# Substitutions in an antibody Fv against an archaeal transcription elongation factor

The target was a transcription elongation factor from unclassified Candidatus Bathyarchaeota, or possibly one domain of it: MGRRRRKVVKIVKKKLPVFFLCPRCGKNAVRVIMNKKLGRASVICGFCNLSASFEISPTMAPVDAYCLFVDNYYGMGGHEEVAAREG

The starting binder was an antibody Fv: VH: EVQLVESGGGLVQPGGSLRLSCAASGFTLSDYFMHWVRQSPGKGLEWVARIIASEGDTRYADSVKGRFTISADTSKNTAYLQMNSLRAEDTAIYYCSRSLAKYYNDFGYWGQGTLVTVSS VL: DIQMTQSPILLSASVGDRVTITCRASQDVIFGLAWYQQRTNGSPRLLIYSVNNLQSGVPSRFSGSRSGTDFTLTISSLQPEDIADYYCQQSELFPFTFGAGTKVEIK

Modelled complex:
């Protein structure tokens, strides 16, 4: 439909995907899919296929699920060298 | 390192009760989902119960609902399974398991198991 | 409940063979699929989580894949220490359910 540029409302058959930085490969290719009815999130890097499905709380936003995905990656032995903050 | 040590198994008559303990070390129990999973020749591996100690959330398999209670004592870093009204089909090795990671339900770490035998 | 139908029940192979074990889920489990190894007198050990992610410390000859609701554990070159029972498990929906297991032996 041709109205999407003149009117932000409305034509919304799809939303642009939000991609996050992958903790393993470094590409902005991580997508989060939230299923609030089932209380689950599915997260996958479209480049390197690092993935997980896990429970979410009712108040989690996609960025919260992404942060959990990243924190769990580092906690499961994904201790790759990461740029440290000022020491 | 993550360690889980189950205890409290034994022989009990039908209708009896047992309380299993799972002593956890190497991690803070309230940071992870904790599970009981049992294994028997007739049913293989069967998930029994889960607790999210930080939230008090508990879930049970239908076969044990109303008879078993999962709980945790975060000050002792220990999970428990209170088993009441035991039946012959509850005979199994009972494993305590910690989720692989926060909010995951994969069974990332397992104890050695404790045998529960329910027999007349 | 999601049923996990695992095959074969028994698998005999030679050292060095490529071995595959299959689980079929009765409904979609998205990424909530794991594989476990259990050696004689041992506890289950996580091998693969989220369909195809290798757990730390697991040899790289183990891999997981999917086609629809059919999930496969592959051992690219069977080793003597891989003699064990293998189980798939779905963790997407309650109640979490396991396959019946596959016994792998060396002939």
């Amino acid at each position: 439909m041709g109205r999407r540029r003149r009117k932000v409302v409305k034509i919304v058959k799809k939303k642009l995907p939000v991609f996050f930085l992958c903790p393993r490969c470094g590409k902005n290719a991580v997508r989060v899919i939230m299923n609030k009815k089932l209380g689950r999130a599915s997260v996958i890097c479209g480049f390197c296929n690092l993935s997980a499905s896990f429970e979410i709380s009712p108040t989690m936003a996609p960025v919260d699920a992404y942060c959990l995905f990243v924190d769990n990656y580092y906690g499961m032995g994904g201790h790759e060298e990461v740029a440290a903050r000022e020491g | 390192e993550v360690q889980l040590v189950e205890s409290g198994g034994g022989l009990v008559q039908p209708g009896g009760s047992l309380r299993l303990s799972c002593a956890a070390s190497g991690f803070t129990l309230s940071d992870y989902f904790m599970h009981w999973v049992r294994q028997s020749p007739g049913k293989g591996l069967e998930w029994v119960a889960r607790i999210i100690a930080s939230e008090g959330d508990t879930r049970y398999a239908d076969s044990v609902k109303g008879r078993f209670t999962i709980s945790a004592d975060t000050s002792k870093n220990t999970a428990y399974l209170q088993m009441n009204s035991l039946r012959a089909e509850d005979t199994a090795i009972y494993y305590c398991s910690r989720s692989l990671a926060k909010y995951y339900n994969d069974f990332g770490y397992w104890g050695q198991g404790t045998l529960v035998t329910v027999s007349s | 409940d999601i049923q996990m139908t695992q095959s074969p029940i028994l698998l005999s192979a030679s050292v060095g063979d490529r071995v595959t074990i299959t689980c079929r889920a009765s409904q979609d489990v998205i990424f909530g699929l794991a594989w476990y190894q259990q050696r004689t007198n041992g506890s289950p050990r996580l091998l693969i989580y989220s369909v195809n992610n290798l757990q730390s410390g697991v040899p790289s000859r183990f891999s997981g894949s999917r086609s629809g609701t059919d999930f496969t554990l592959t051992i690219s070159s069977l080793q003597p220490e891989d003699i064990a029972d293998y189980y798939c498990q779905q963790s997407e929906l309650f109640p979490f359910t396991f396959g019946a297991g596959t016994k792998v032996e060396i002939k």

Binder residues are prefixed HC (heavy chain) or LC (light chain) and numbered sequentially along each chain; unprefixed residues belong to the target. All structures and binding outcomes were predicted computationally, and none was measured experimentally.

The site combined a strand surface with a helical one. The light chain lay mainly on the strands, around R40, S42, I44 and S51 to S53. CDR-H3 reached from A52, F54 and E55 on the strands to L68, N72 and M76 on the helical side. Each variant was built on and compared with the incumbent, the best design up to that point, beginning with the starting Fv.

## Variant 1: HC K102L and LC F31W

HC K102L and LC F31W were examined together, and predicted binding was diminished. HC K102, in CDR-H3, had hydrogen-bonded to N72 through the backbone. LC F31, in CDR-L1, had packed against S42, I44, S51 and A52 and made a backbone hydrogen bond to S53. The variant could not be placed reliably on the target. Tryptophan may have fitted the phenylalanine's surface poorly, but the loss of the lysine could equally have been responsible.

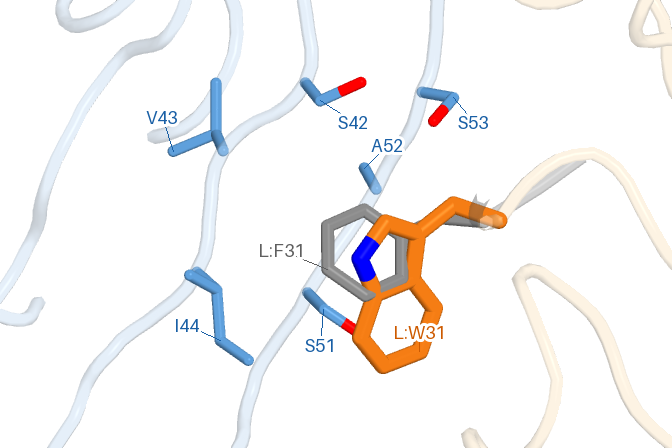
LC F31W is overlaid on the earlier pose beside S42, I44, S51 and A52, with the old side chain gray, the new one orange and target residues blue. Throughout, dashed lines are the polar contacts of just the one model drawn; the text counts only contacts that most of the models share.

## Variant 2: HC D31T

The HC D31T variant was impaired in predicted binding. The aspartate, in CDR-H1, had made no persistent contact with the target, yet with threonine the binder's position became uncertain. The contacts did not explain this.

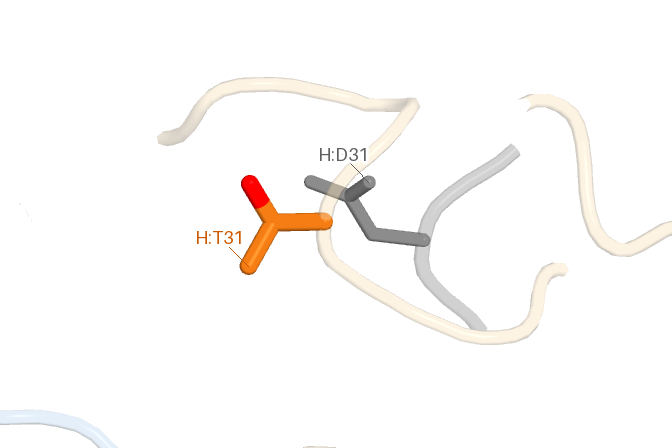
HC D31T is shown with no target residue near enough to draw.

## Variant 3: LC N53E

With LC N53E, the modelled binder appeared to hold the target less tightly. This CDR-L2 asparagine had hydrogen-bonded to both the backbone and the side chain of S51, and the variant had no dependable binding geometry. An amide can donate and accept hydrogen bonds, whereas the longer glutamate ordinarily only accepts, so both reach and chemistry may have been mismatched.

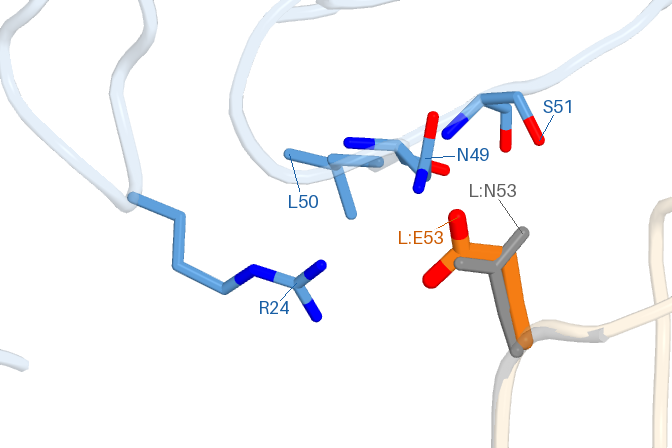
LC N53E is overlaid on the earlier pose near N49, L50 and S51.

## Variant 4: HC L100F and LC F31I

Carrying HC L100F and LC F31I, the binder was expected to attach less firmly. HC L100, in CDR-H3, had rested against M76, while LC F31 had spread across the strands. No reliable complex emerged. Both positions stayed hydrophobic, which suggested that shape mattered, although the added ring at one could not be separated from the lost ring at the other.

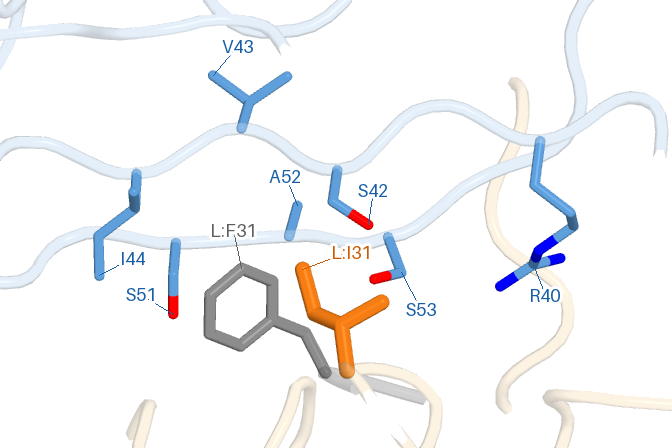
LC F31I is overlaid on the earlier pose among S42, I44, S51 and A52.

## Variant 5: LC F31W and LC S91Q

Incorporating LC F31W and LC S91Q reduced predicted affinity. Besides enlarging the ring on the strands, this pair lengthened a CDR-L3 residue that had made a backbone hydrogen bond to R40. The binding mode was left unresolved. Either larger side chain might have crowded the interface, and neither was tested alone.

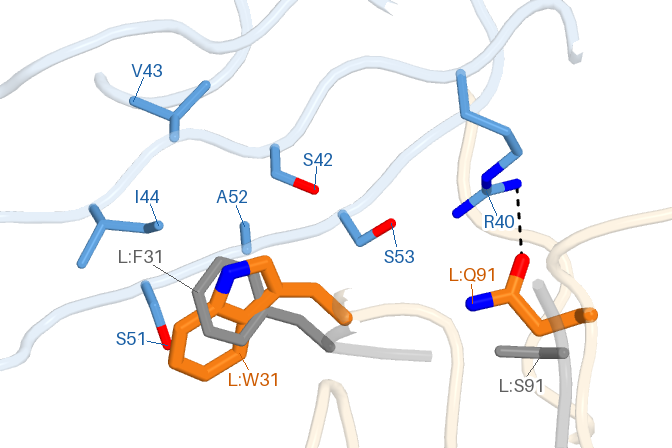
LC F31W and LC S91Q are shown with R40, S42, I44 and S53.

## Variant 6: HC L100Y

When HC L100Y was examined, computed binding was diminished. The leucine's packing against M76 gave way to an uncertain pose. Because this substitution stood alone, it suggested that the methionine was better met by a moderate aliphatic side chain than by a ring, consistent with the earlier variant containing HC L100F.

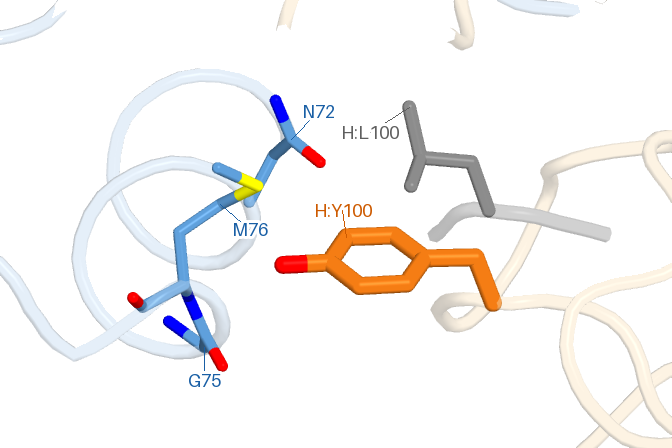
HC L100Y is shown beside N72, G75 and M76.

## Variant 7: HC Y104H

Predicted binding of the HC Y104H variant was impaired. The CDR-H3 tyrosine had bridged the two parts of the site, packing on A52 and F54 as well as N72 and M76. With histidine, no trustworthy placement was found. The smaller, more polar ring probably covered this largely hydrophobic surface less well.

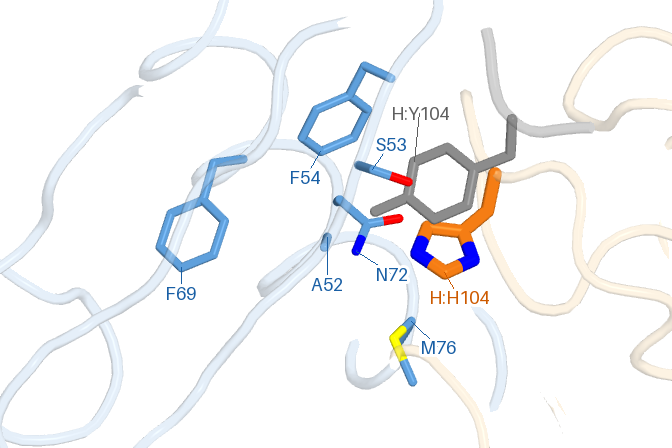
HC Y104H is shown among A52, F54, N72 and M76.

## Variant 8: HC Y103F and HC N105L

With HC Y103F and HC N105L, the binder appeared in the prediction to bind less tightly. In CDR-H3, HC Y103 had paired backbone to backbone with E55 and packed on E55, M60 and L68, while HC N105 had hydrogen-bonded to E55. The variant's orientation was undetermined. Leucine cannot replace an amide's hydrogen bond to a carboxylate, a plausible cause, though the missing tyrosine hydroxyl may also have counted.

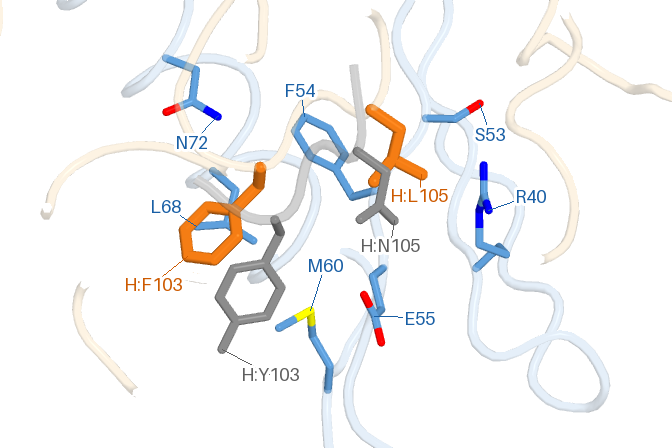
HC Y103F and HC N105L are shown with E55, M60 and L68.

## Variant 9: LC N52F

Carrying LC N52F, the binder was predicted to attach far more firmly. The CDR-L2 asparagine had only grazed N49 and S51, whereas phenylalanine packed against I44 and N49. The ring probably covered hydrophobic surface on I44 that the short amide had left unused.

The surrounding contacts also shifted. LC S50 came to pack on S51 but lost its hydrogen bond to that residue's backbone, and the backbone hydrogen bonds from LC F31 to S53 and from LC E92 to R40 disappeared. The new packing apparently outweighed these losses, and the variant became the incumbent.

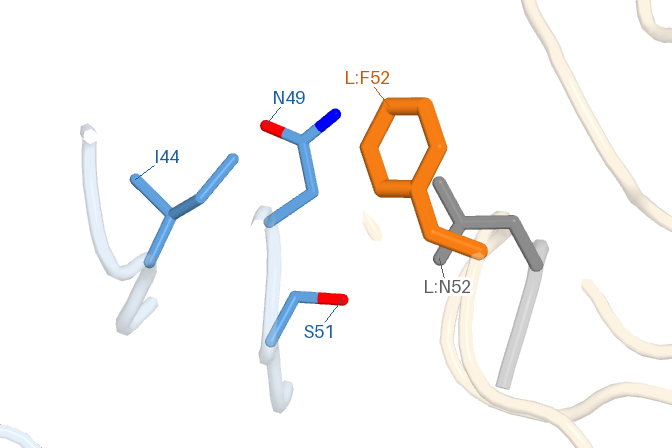
LC N52F is shown with I44, N49 and S51.

## Variant 10: HC K102G and HC Y103V

Incorporating HC K102G and HC Y103V sharply reduced predicted affinity. In the incumbent, these residues made backbone hydrogen bonds to N72 and E55 respectively, and the tyrosine packed on L68. The variant yielded no credible pose. Backbone bonds still depend on side chains to shape the loop: glycine may have loosened CDR-H3, and valine may have been too short to reach L68.

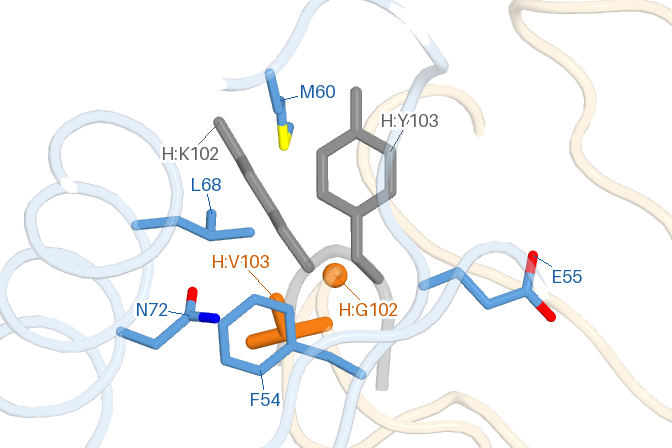
HC Y103V and HC K102G are overlaid on the earlier pose near E55, L68 and N72.

## Variant 11: HC D31T

HC D31T was examined in the presence of LC F52, and predicted binding was essentially unaffected. Neither aspartate nor threonine made a lasting target contact. The earlier penalty therefore seemed to depend on the background, perhaps because the starting complex was more easily unsettled. The incumbent was retained.

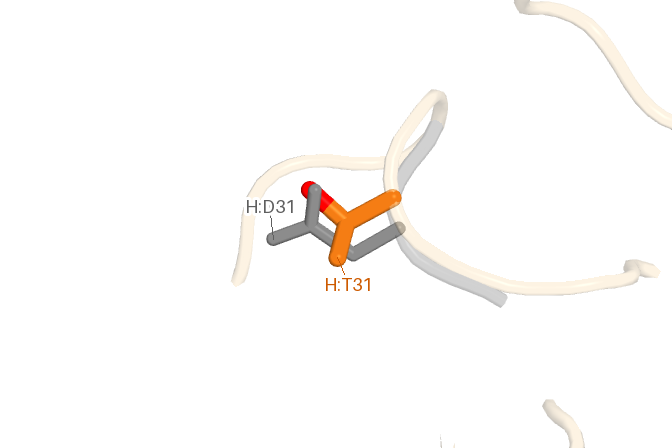
HC D31T is shown without target residues, none being close enough to draw.

## Variant 12: LC N53Y and LC S91T

The variant with LC N53Y and LC S91T was severely impaired in computed binding. LC N53 had kept its hydrogen bonds to S51, while LC S91 now only brushed R40. No convincing arrangement of the complex was obtained. As with glutamate, a longer residue may have been unable to reproduce the asparagine's bonds, although an effect of the branched threonine could not be excluded.

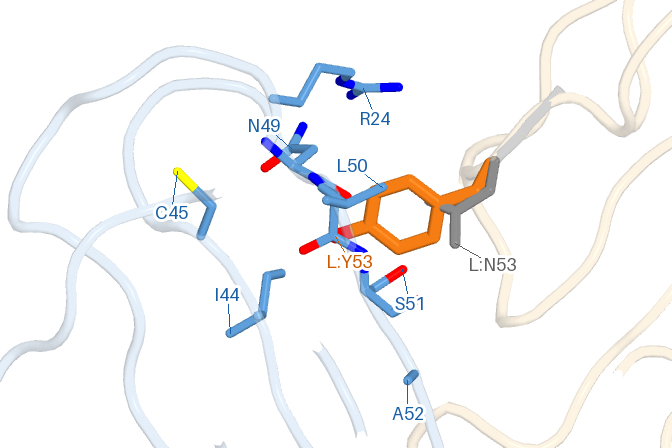
LC N53Y is overlaid on the earlier pose near I44, N49, L50 and S51.

## Variant 13: LC I30L and LC F52S

With LC I30L and LC F52S, the modelled binder appeared to bind much less tightly. In CDR-L1, leucine touched S42 as lightly as isoleucine had. Serine, however, kept none of the phenylalanine's packing on I44 and N49. LC S50 also stopped packing on S51, and LC N53 lost its hydrogen bond to the S51 side chain. Removal of the ring was the likelier cause, in keeping with the gain from LC N52F alone.

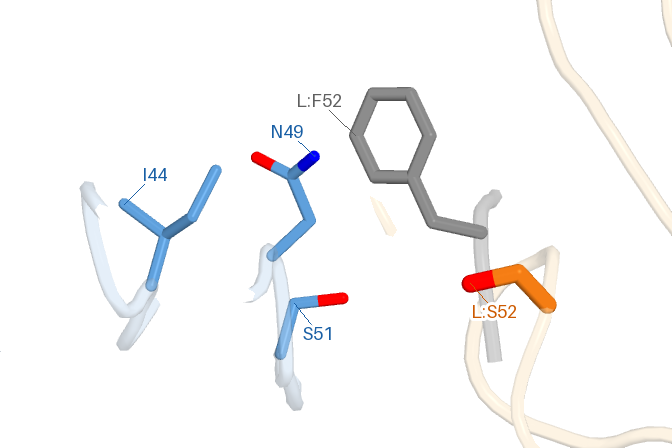
LC F52S is shown with I44, N49 and S51.

## Variant 14: HC N105Y and LC F52W

Carrying HC N105Y and LC F52W, the binder was expected to attach far less firmly. The substitutions replaced the amide bonded to E55 and the ring packed on I44 and N49, leaving the pose in doubt. Either bulkier residue may have been hard to accommodate, so the result did not establish a size limit at LC position 52.

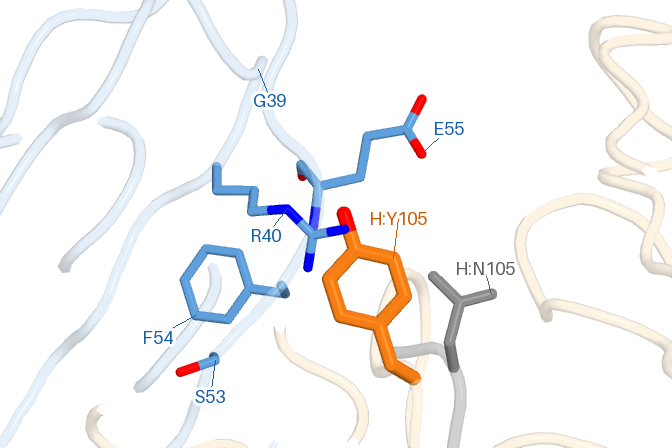
HC N105Y is shown near R40, S53, F54 and E55.

## Variant 15: LC G32S and LC F96L

Incorporating LC G32S and LC F96L boosted predicted affinity. The CDR-L1 glycine had scarcely reached S53, whereas serine hydrogen-bonded to both R40 and S53. LC position 96, in CDR-L3, had no stable target contact before or after. Elsewhere, LC S91 regained its backbone hydrogen bond to R40, while LC F31 lost its packing on S51 and LC E92 its hydrogen bond to S53.

A small hydroxyl plausibly suited this polar patch, but an indirect contribution from the leucine remained possible. Both substitutions passed into the new incumbent.

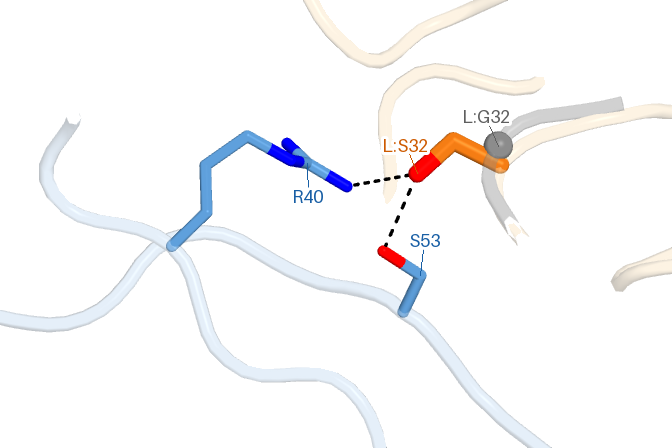
LC G32S is shown with R40 and S53.

## Variant 16: LC V29I and LC V51A

LC V29I and LC V51A were examined next, and computed binding was enhanced. Neither position, in CDR-L1 and CDR-L2 respectively, engaged the target steadily before or after, but their neighbours' contacts changed. LC I30 now packed on S42, and LC F31 added V43 and recovered S51, while LC S50 ceased to pack on A52. The pair may have adjusted how the loops sat against the strands. Both were carried forward, their separate contributions unknown.

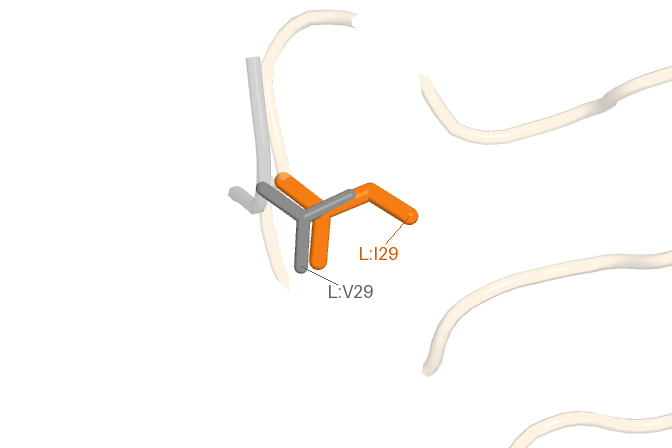
LC V29I is shown with no target residue within drawing distance.

## Variant 17: LC S32R and LC Y49E

The variant with LC S32R and LC Y49E was greatly impaired in predicted binding. LC S32 had hydrogen-bonded to R40 and S53, and the framework residue LC Y49 had packed on M76. The binder could no longer be positioned with confidence. Arginine would bring bulk and like charge close to R40, and glutamate would put a charge against the methionine; either could have accounted for the loss.

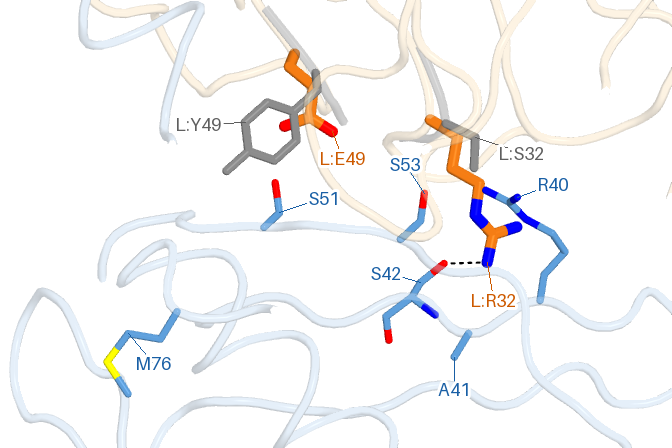
LC S32R and LC Y49E are shown with R40, S53 and M76.

## The final design

The best design overall was variant 16: VH: EVQLVESGGGLVQPGGSLRLSCAASGFTLSDYFMHWVRQSPGKGLEWVARIIASEGDTRYADSVKGRFTISADTSKNTAYLQMNSLRAEDTAIYYCSRSLAKYYNDFGYWGQGTLVTVSS VL: DIQMTQSPILLSASVGDRVTITCRASQDIIFSLAWYQQRTNGSPRLLIYSAFNLQSGVPSRFSGSRSGTDFTLTISSLQPEDIADYYCQQSELFPLTFGAGTKVEIK

It carried LC V29I, G32S, V51A, N52F and F96L, with the heavy chain unchanged. Its interface was modelled with confidence, and its predicted binding was far better than that of the starting Fv.

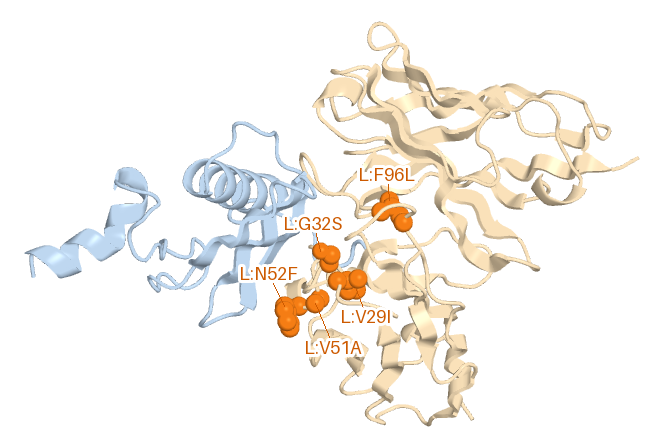
The final complex is shown with the target pale blue, the binder pale orange and the side chains that differ from the start as orange spheres.

## What the predictions favored at this site

On the strands, the predictions favored phenylalanine at LC position 52, against I44 and N49; this was the only gain traced to a single substitution. The best designs also kept LC F31 across S42, I44 and A52. Polar positions were best served by short side chains, with LC N53 at S51 and LC S32 between R40 and S53. R40 was further held by the LC S91 backbone and a salt bridge from LC E92. Behind these contacts, LC I29 and LC A51 were favored as a pair.

The favored heavy chain met E55 with a salt bridge from HC R50, a hydrogen bond from HC N105, backbone pairing from HC Y103 and packing from HC F33. HC K102 bonded to N72 through the backbone, HC Y103 covered L68, and HC Y104 spanned A52, F54 and N72. M76 was met by hydrophobic side chains from HC L100, HC A101 and LC Y49.

The clearest changes to avoid, each predicted to weaken binding alone, were tyrosine at HC position 100, histidine at HC position 104 and glutamate at LC position 53. Evidence from paired substitutions argued more tentatively against replacing either light-chain phenylalanine on the strands, altering HC residues 102, 103 or 105, or placing positive charge beside R40 or negative charge against M76.